Engineer: What does the starting antibody Fv look like on its target, a tail assembly chaperone from Caudoviricetes?

Target: MKITKVSALSGKTNEMDLDITEDRLLAWQNAADDDPNRFVQHAFPDLTDDEREFLITGVTQEEWDATFPPEEEDMDEADWVGR

Starting design: VH: QVQLVQSGAEVKKPGSSVKVSCKASGYPFTIEWFHWVRQAPGQGLEWIGYIFLYNGEIEYNQKFKDKATITADESTNTAYMELSSLRSEDTAVYYCARSMFGKFYWGQGTLVTVSS VL: DIQMTQSPSTLSASVGDRVTITCSASSSVDSVHWYQQKPGKAPKLLIYTTSKLMSGVPARFSGSGSGTEFTLTISSLQPDDFATYYCHQYNNGPMTFGQGTKVEVK

Co-folded model of the target and the binder:
């Protein structure tokens, strides 16, 4: 089904076509506070990380990578033992 | 740069508590997933839980539900984990990690030593 | 909870060797992550979502698998590759890690 959300990162309206039914979406949205399936990763283990993130925040991988380019990351943490 | 900087090593007595901090920078704090993972000396990795500030979601590993309390302070971009009723088997390095789109980035770790 | 079992637990190897590490899940998982950890350091994510390399990870590292069986391969072991490796799943129930595979100098 098509899902439309305003991105928490950019404020743009993003749209994604997700391979889920409306019944599954509503079940997750209406899950009780003590239901383990209230967590998106438990309700939709079949979706990708990109798709689950979109369901909550409206942020897409493309938008994220444009904002934070995947260049060589600084993996050289200072001596953590001495901190 | 994307960084997670944790608080310094702690030496604690059994029965006390400790609060470990994890200060995040580089990415928006409220839309990433912040995890806590521990590693006892010479052992593997155990997931403790996460916090996701965007919707206020916190999930605990059932093993740690009565041991750990995960919180965060958006104003300082800092995640916290408090461990209660410390025992010697809680001696471990405690890591925070941030995740987004399946990618995980780890803090340097905080050694908590529980000894008499 | 899904248990992740790595094989072997310890592997003695020489520079230039092809190294293969296996991760078996107790039930089907969608994907696994692979980490490298050196003594006194945090785990470093090498491969996410079974086969995708993190930025800056050398091309000699590769991952594959599906269902319950996953592998990490180092095509030609380098001195920097002596470390402990962990597999990790996080999409199917509580996050769980393999017990680790130590790759050490032969």
């Amino acid at each position: 089904m098509k899902i439309t959300k305003v991105s928490a990162l950019s404020g743009k309206t993003n749209e994604m076509d997700l391979d889920i039914t409306e019944d599954r979406l509503l079940a997750w949205q209406n899950a009780a506070d003590d239901d383990p399936n209230r967590f998106v990763q438990h309700a939709f283990p079949d979706l990708t990380d990109d798709e689950r993130e979109f369901l909550i925040t409206g942020v897409t991988q493309e938008e994220w990578d444009a904002t934070f380019p995947p260049e060589e990351e600084d993996m050289d943490e200072a001596d953590w033992v001495g901190r | 740069q994307v960084q997670l900087v944790q608080s310094g090593a702690e030496v604690k007595k059994p029965g006390s508590s400790v609060k470990v901090s994890c200060k995040a920078s580089g990415y928006p704090f409220t839309i990433e997933w912040f995890h806590w993972v521990r590693q006892a000396p010479g052992q593997g990795l155990e997931w403790i839980g996460y916090i996701f500030l965007y919707n206020g979601e916190i999930e605990y590993n059932q093993k740690f539900k009565d041991k750990a309390t995960i919180t965060a302070d958006e104003s300082t971009n800092t995640a916290y984990m408090e461990l209660s009723s410390l025992r010697s088997e809680d001696t471990a390095v405690y890591y925070c990690a941030r995740s987004m789109f399946g990618k995980f980035y780890w803090g340097q770790g905080t050694l908590v030593t529980v000894s008499s | 909870d899904i248990q992740m079992t790595q094989s072997p637990s310890t592997l003695s190897a020489s520079v230039g060797d092809r190294v293969t590490i296996t991760c078996s899940a107790s039930s089907s998982v969608d994907s696994v992550h692979w980490y490298q950890q050196k003594p006194g350091k945090a785990p470093k994510l090498l491969i996410y979502t079974t086969s995708k390399l993190m930025s800056g990870v050398p091309a000699r590292f590769s991952g594959s698998g599906s269902g319950t069986e996953f592998t990490l391969t180092i095509s030609s072991l380098q001195p920097d590759d002596f470390a402990t490796y962990y597999c990790h799943q996080y999409n199917n129930g509580p996050m769980t890690f393999g017990q680790g595979t130590k790759v050490e100098v032969k």

Analyst: All structures and binding outcomes here are computed rather than measured. H: and L: mark the binder's heavy and light chains, unprefixed residues are the target's, and numbering is sequential along each chain.

CDR-H1 gathers around the helical Trp64, CDR-H2 covers Phe39, Gln41 and Ile56, and H:Phe101 of CDR-H3 lies between Glu53 and Trp64. CDR-L3 hydrogen-bonds to Asp49 and Arg52.

Engineer: Is L:Tyr90Asp worth making?

Analyst: Probably not; binding is predicted to fall. This CDR-L3 tyrosine packs on Asp49 and hydrogen-bonds to it. Aspartate gives up both and brings two negative charges together, a plausible cost in this design.

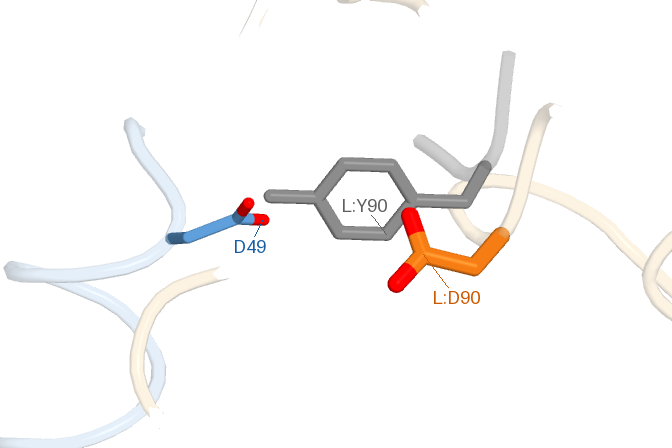
L:Tyr90Asp beside Asp49, with the old side chain gray, the new one orange and the target blue. In every panel, a dashed line is a polar contact in that particular model; a bond that most other predictions lack is treated as absent in the text.

Engineer: Rate L:Ser55Asp: helps, hurts or neutral?

Analyst: Neutral, as predicted. In CDR-L2, serine only grazes Glu71, and aspartate just brushes Pro70 and Glu71.

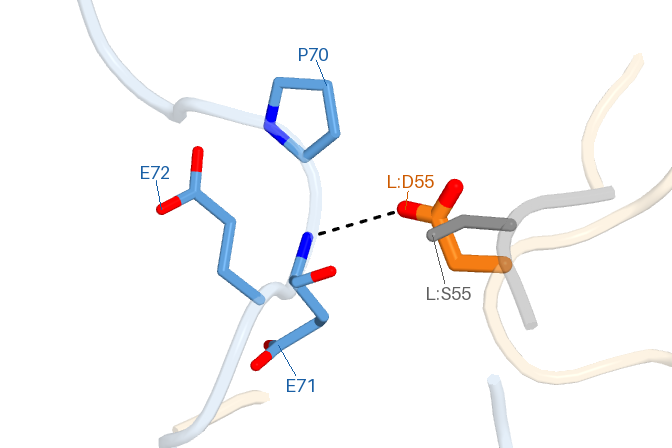
L:Ser55Asp near Pro70, Glu71 and Glu72.

Engineer: Would H:Glu57Leu, H:Ile58Tyr, H:Phe101Tyr and L:Asp30His together change binding?

Analyst: Yes, it is predicted to weaken. Positions 57 and 58 keep their contacts with Phe39, though H:Glu59 loses its own. H:Tyr101 adds hydrogen bonds to the Val59 and Thr60 backbone, and L:His30 in CDR-L1 packs on Thr48. No single swap can be blamed.

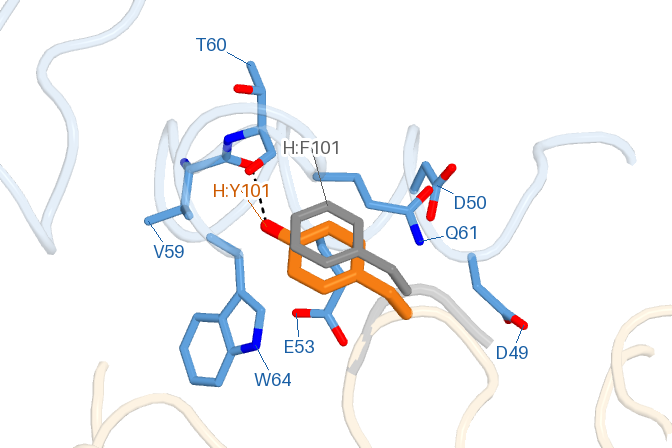
H:Phe101Tyr among Glu53, Val59, Thr60 and Trp64.

Engineer: How does H:Ile31Leu affect the bound state?

Analyst: It is stabilised in the model, so this variant becomes the template for further swaps. The CDR-H1 leucine keeps isoleucine's packing on Leu9 and Trp64 and adds Ala8, while H:Phe52 gains Thr57. Branching farther from the backbone probably suits this hydrophobic patch.

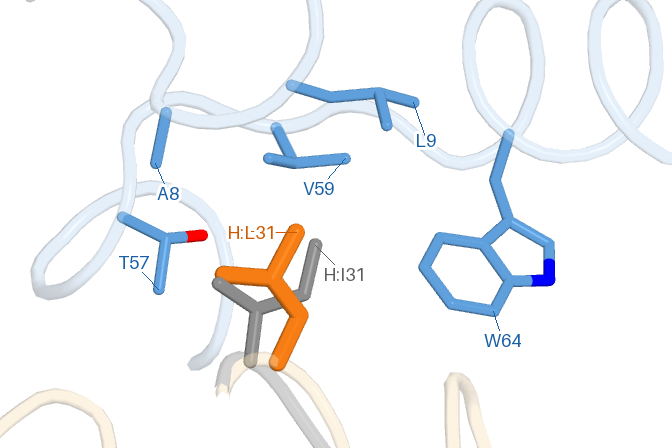
H:Ile31Leu with Ala8, Leu9 and Trp64.

Engineer: Does the binder do better with H:Phe52Leu?

Analyst: Yes, predicted binding improves, and the swap joins the template. Leucine in CDR-H2 keeps the ring's contact with Ile56 but drops Thr57, while H:Trp33 gains packing on Val40. The smaller side chain may let its neighbours settle, though the contacts hardly explain the gain.

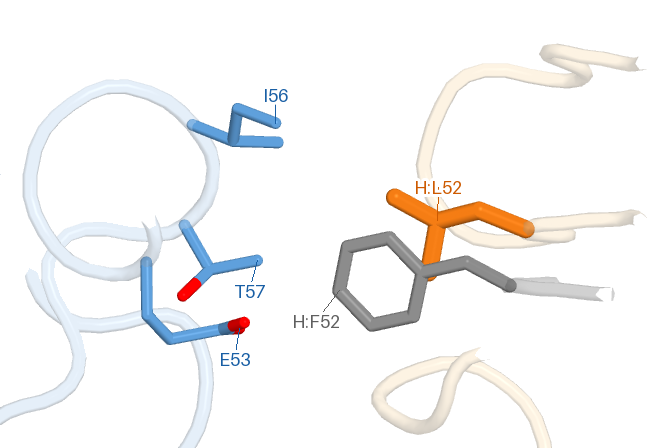
H:Phe52Leu beside Ile56 and Thr57.

Engineer: Is L:Tyr90Asp worthwhile on this template?

Analyst: Not for binding; no change is expected. Aspartate again trades tyrosine's contacts for a like charge near Asp49. This time L:Asn92 packs on Pro45 and L:Asn91 bonds to Arg52 through a backbone hydrogen bond instead, which may compensate. The tyrosine stays.

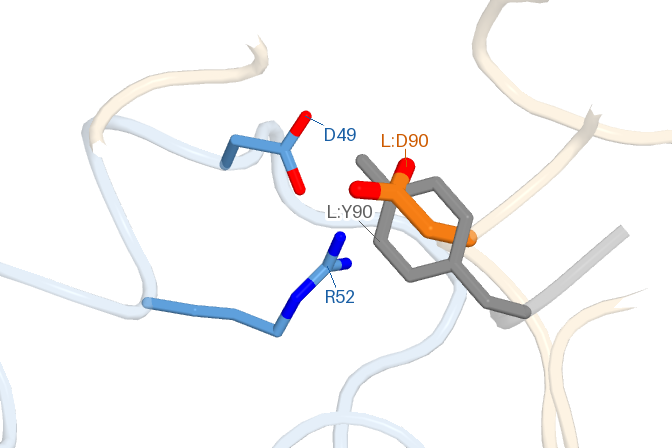
L:Tyr90Asp with Asp49 and Arg52.

Engineer: How do you rate H:Tyr50Trp, H:Tyr54Phe, H:Met100Ala and H:Lys103Arg together?

Analyst: They are predicted to help, and all four enter the template. In CDR-H2, position 50 exchanges its hydrogen bond and packing with Gln41 for packing on Phe39, while H:Phe54 keeps Ala8, Ile56 and Thr57. In CDR-H3, H:Ala100 keeps Trp64 but releases Glu53, and H:Arg103 forms a salt bridge with Asp65 where lysine had no lasting contact.

H:Phe101 also gains a backbone hydrogen bond to Glu53, while H:Trp33 loses its bond there, and both H:Trp33 and H:Leu52 leave Ile56. The credit belongs to the set.

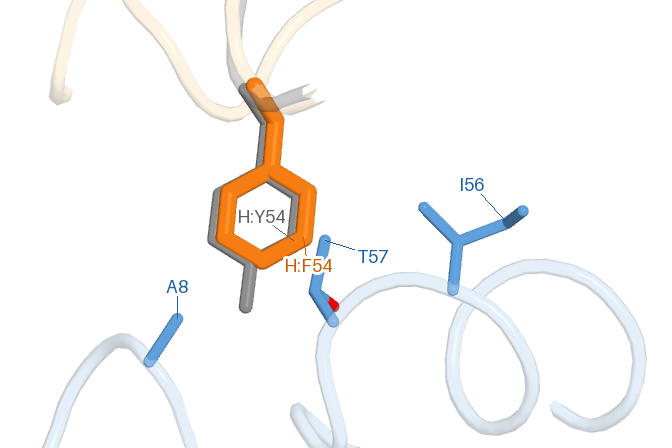
H:Tyr54Phe against Ala8, Ile56 and Thr57.

Engineer: Would H:Trp50Met make a difference?

Analyst: Yes, weaker binding is expected. Methionine packs on Gln41 instead of Phe39, and H:Leu52 regains Ile56. A flexible chain seems a poor substitute for a broad ring against Phe39.

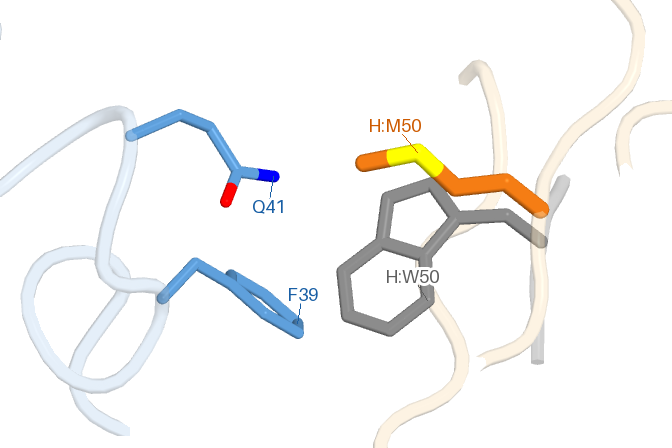
H:Trp50Met with Phe39 and Gln41.

Engineer: What does H:Phe101Tyr alone do to the bound state?

Analyst: The prediction leaves it essentially unaltered. The ring keeps its packing and the hydroxyl bonds to Val59's backbone, while H:Leu31 loses Ala8. A new hydrogen bond may only repay the cost of taking a hydroxyl out of water. Phenylalanine stays.

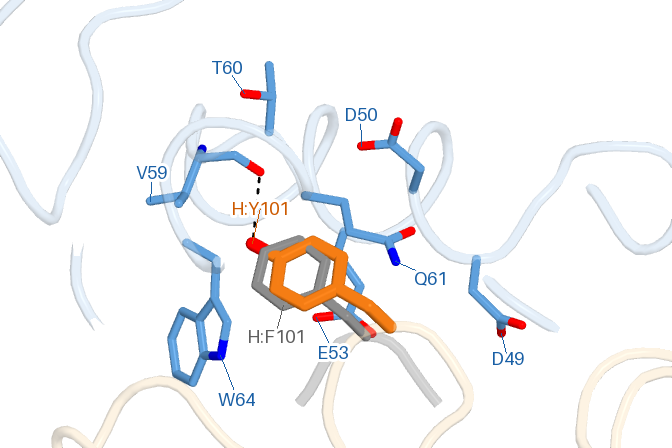
H:Phe101Tyr with Glu53, Val59 and Trp64.

Engineer: Is binding better with H:Ile58Ala?

Analyst: No, it is predicted to be far worse. Both side chains barely reach Arg38 and Phe39, so direct contacts do not explain it. The pose shifts, suggesting that isoleucine supports the shape of CDR-H2.

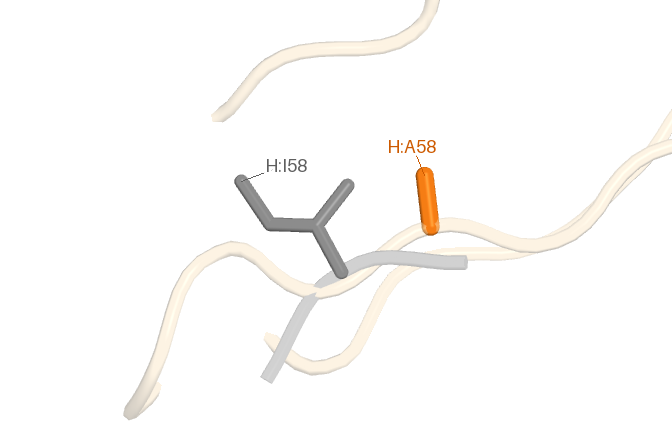
H:Ile58Ala, with no target residue close enough to draw.

Engineer: Are H:Phe101Asn, H:Gly102His, L:Tyr48Arg and L:Tyr90Arg worth combining?

Analyst: Probably not; predicted binding drops. H:His102 hydrogen-bonds to Gln61 and L:Arg90 forms a salt bridge with Asp49, while the framework's L:Arg48 finds no steady partner. H:Asn101 retains only Gln61 and Trp64 of the ring's packing, and the pose moves. Losing the ring may outweigh the polar gains, but the swaps are not separated.

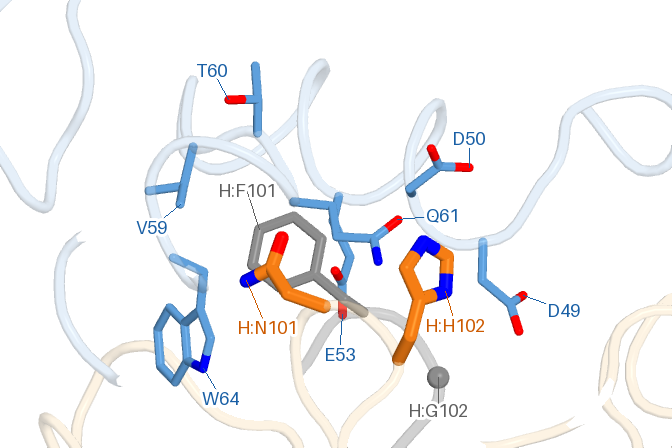
H:Phe101Asn and H:Gly102His near Glu53, Gln61 and Trp64.

Engineer: Your rating for H:Phe101Ala, L:Asp30Ile, L:Ser55His and L:Asn91Lys?

Analyst: Together they hurt badly in the prediction. H:Ala101 packs only on Trp64, L:Lys91 loses asparagine's hydrogen bond to Arg52, and the binder shifts. L:Ile30 moves from Pro45 to Asp46 and Leu47, and L:His55 packs on Glu71 and Glu72, apparently without making up for the losses.

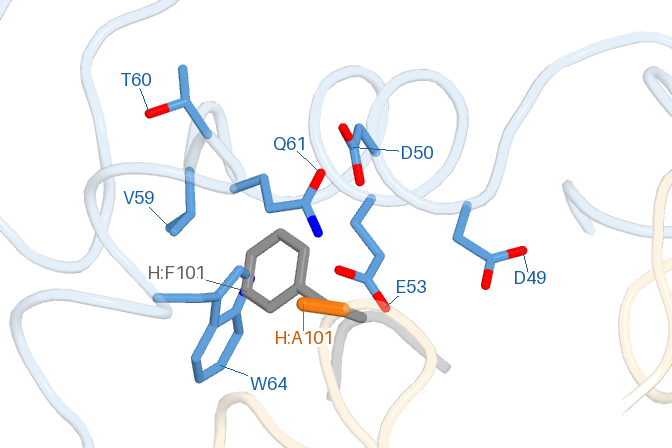
H:Phe101Ala among Glu53, Val59, Gln61 and Trp64.

Engineer: Would binding differ with H:Pro28Ala, H:Ile58Thr, L:Asn91His and L:Pro94Arg?

Analyst: Yes, it is predicted to be much weaker. In the template, H:Pro28 packs on Trp64 and Phe68, and L:Asn91 holds Pro45 and Arg52. The variant has no reliable placement, so its contacts cannot be read. Replacing two prolines and H:Ile58 might loosen the loops.

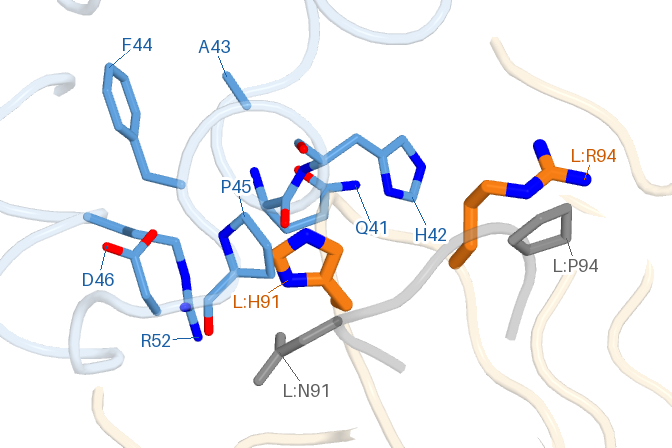
L:Asn91His and L:Pro94Arg laid onto the template's pose, near His42, Pro45 and Arg52.

Engineer: How would you characterise the bound state with H:Leu31Ser?

Analyst: Greatly destabilised, in the model. Leucine spans Ala8, Leu9, Thr57 and Trp64, whereas small, polar serine reaches only Trp64. H:Tyr27 and H:Pro28 also lose Trp64, so leucine probably anchors the loop.

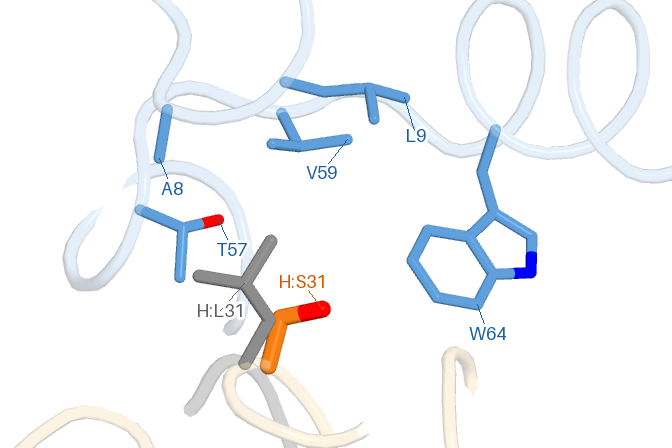
H:Leu31Ser with Ala8, Leu9, Thr57 and Trp64.

Engineer: Does H:Tyr27Thr improve binding?

Analyst: No, it is expected to stay about the same. Threonine still packs on Trp64 and Phe68, so this CDR-H1 position seems not to need a ring. The template is unchanged.

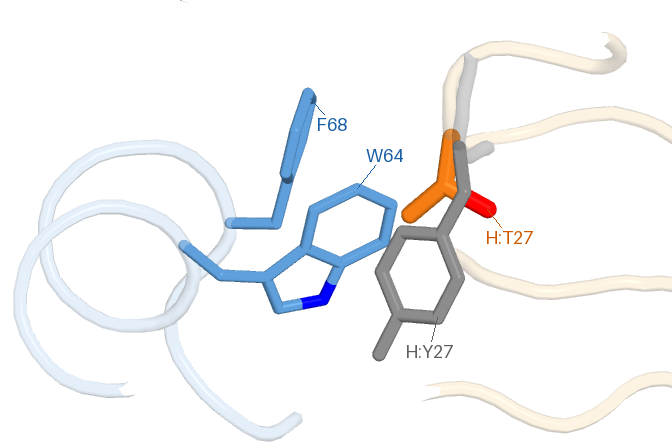
H:Tyr27Thr beside Trp64 and Phe68.

Engineer: Is H:Phe101Ile worth it?

Analyst: Probably not; a loss in binding is predicted. Isoleucine adds a backbone hydrogen bond to Gln61 but gives up packing on Asp50, Glu53, Val59 and Thr60. H:Leu31 and H:Glu32 also lose Trp64. Hydrophobicity alone seems insufficient without a flat ring's reach.

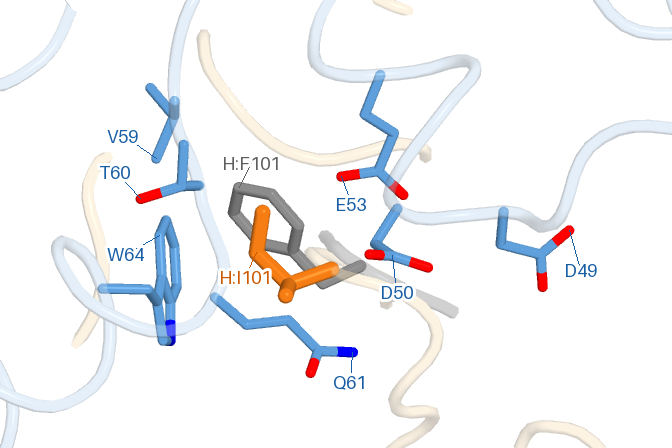
H:Phe101Ile among Glu53, Val59, Gln61 and Trp64.

Engineer: Does H:Phe54Tyr help or hurt?

Analyst: Neither, according to the prediction. Both rings pack on Ala8, Ile56 and Thr57, so removing this hydroxyl probably contributed little to the earlier combined gain. Phenylalanine remains.

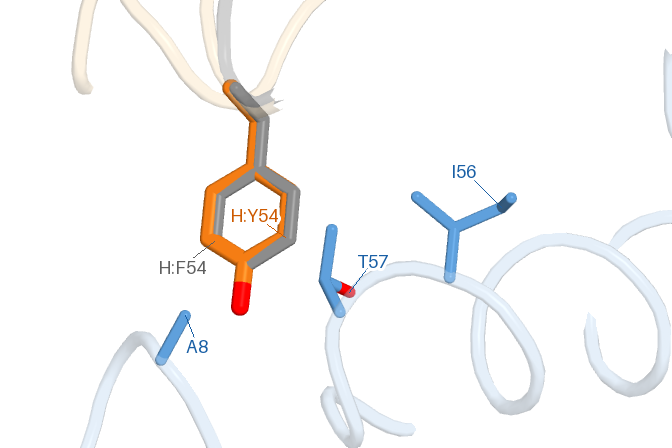
H:Phe54Tyr against Ala8, Ile56 and Thr57.

Engineer: Would H:Arg103Val alter binding?

Analyst: Yes, it is expected to weaken sharply. Short, uncharged valine cannot replace the salt bridge to Asp65, and L:Asn91 also loses its bond to Arg52. Arginine's reach and charge both appear to matter, since lysine made no lasting contact either.

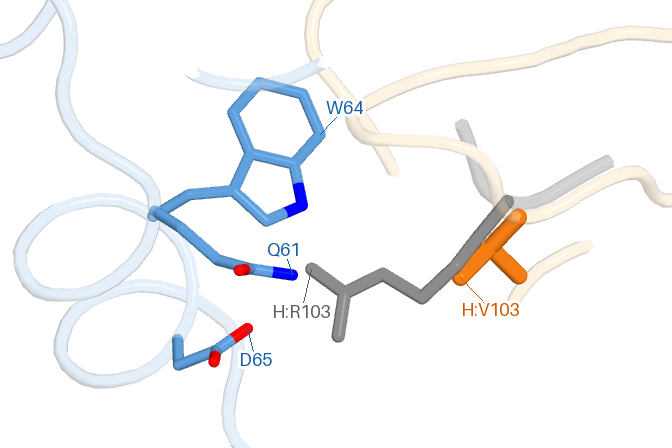
H:Arg103Val near Gln61, Trp64 and Asp65.

Engineer: Which design comes out best overall?

Analyst: The template carrying H:Ile31Leu, H:Tyr50Trp, H:Phe52Leu, H:Tyr54Phe, H:Met100Ala and H:Lys103Arg. It is predicted to bind far better than the start, with a confidently modelled interface.

Final design: VH: QVQLVQSGAEVKKPGSSVKVSCKASGYPFTLEWFHWVRQAPGQGLEWIGWILLFNGEIEYNQKFKDKATITADESTNTAYMELSSLRSEDTAVYYCARSAFGRFYWGQGTLVTVSS VL: DIQMTQSPSTLSASVGDRVTITCSASSSVDSVHWYQQKPGKAPKLLIYTTSKLMSGVPARFSGSGSGTEFTLTISSLQPDDFATYYCHQYNNGPMTFGQGTKVEVK

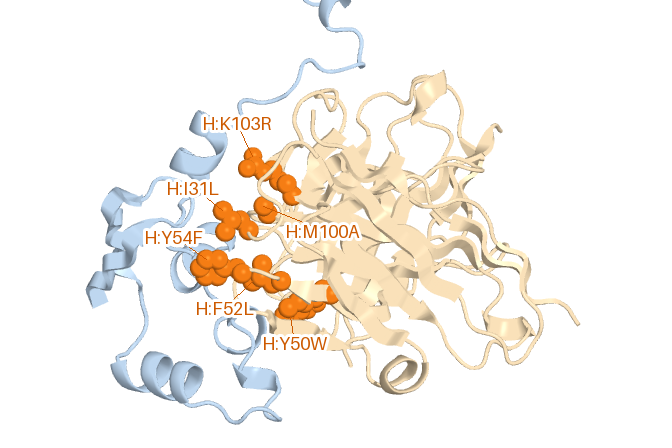
The final complex, with the target pale blue, the binder pale orange and the changed side chains as orange spheres.

Engineer: What does this target want from a binder?

Analyst: The predictions favor leucine at H:31 linking Ala8, Leu9 and Trp64, an aromatic ring at H:101 between Glu53 and Trp64, and arginine at H:103 for Asp65. In CDR-H2 they favor tryptophan over methionine at H:50 against Phe39, leucine over phenylalanine at H:52, and keeping H:Ile58 despite its minimal contact. Phenylalanine or tyrosine serves at H:54 and H:101, and H:27 and L:55 tolerate the swaps tried.

They argue against shrinking H:31, H:58 or H:103 and against removing the ring at H:101, even for extra hydrogen bonds. Aspartate at L:90, facing Asp49, is neutral at best.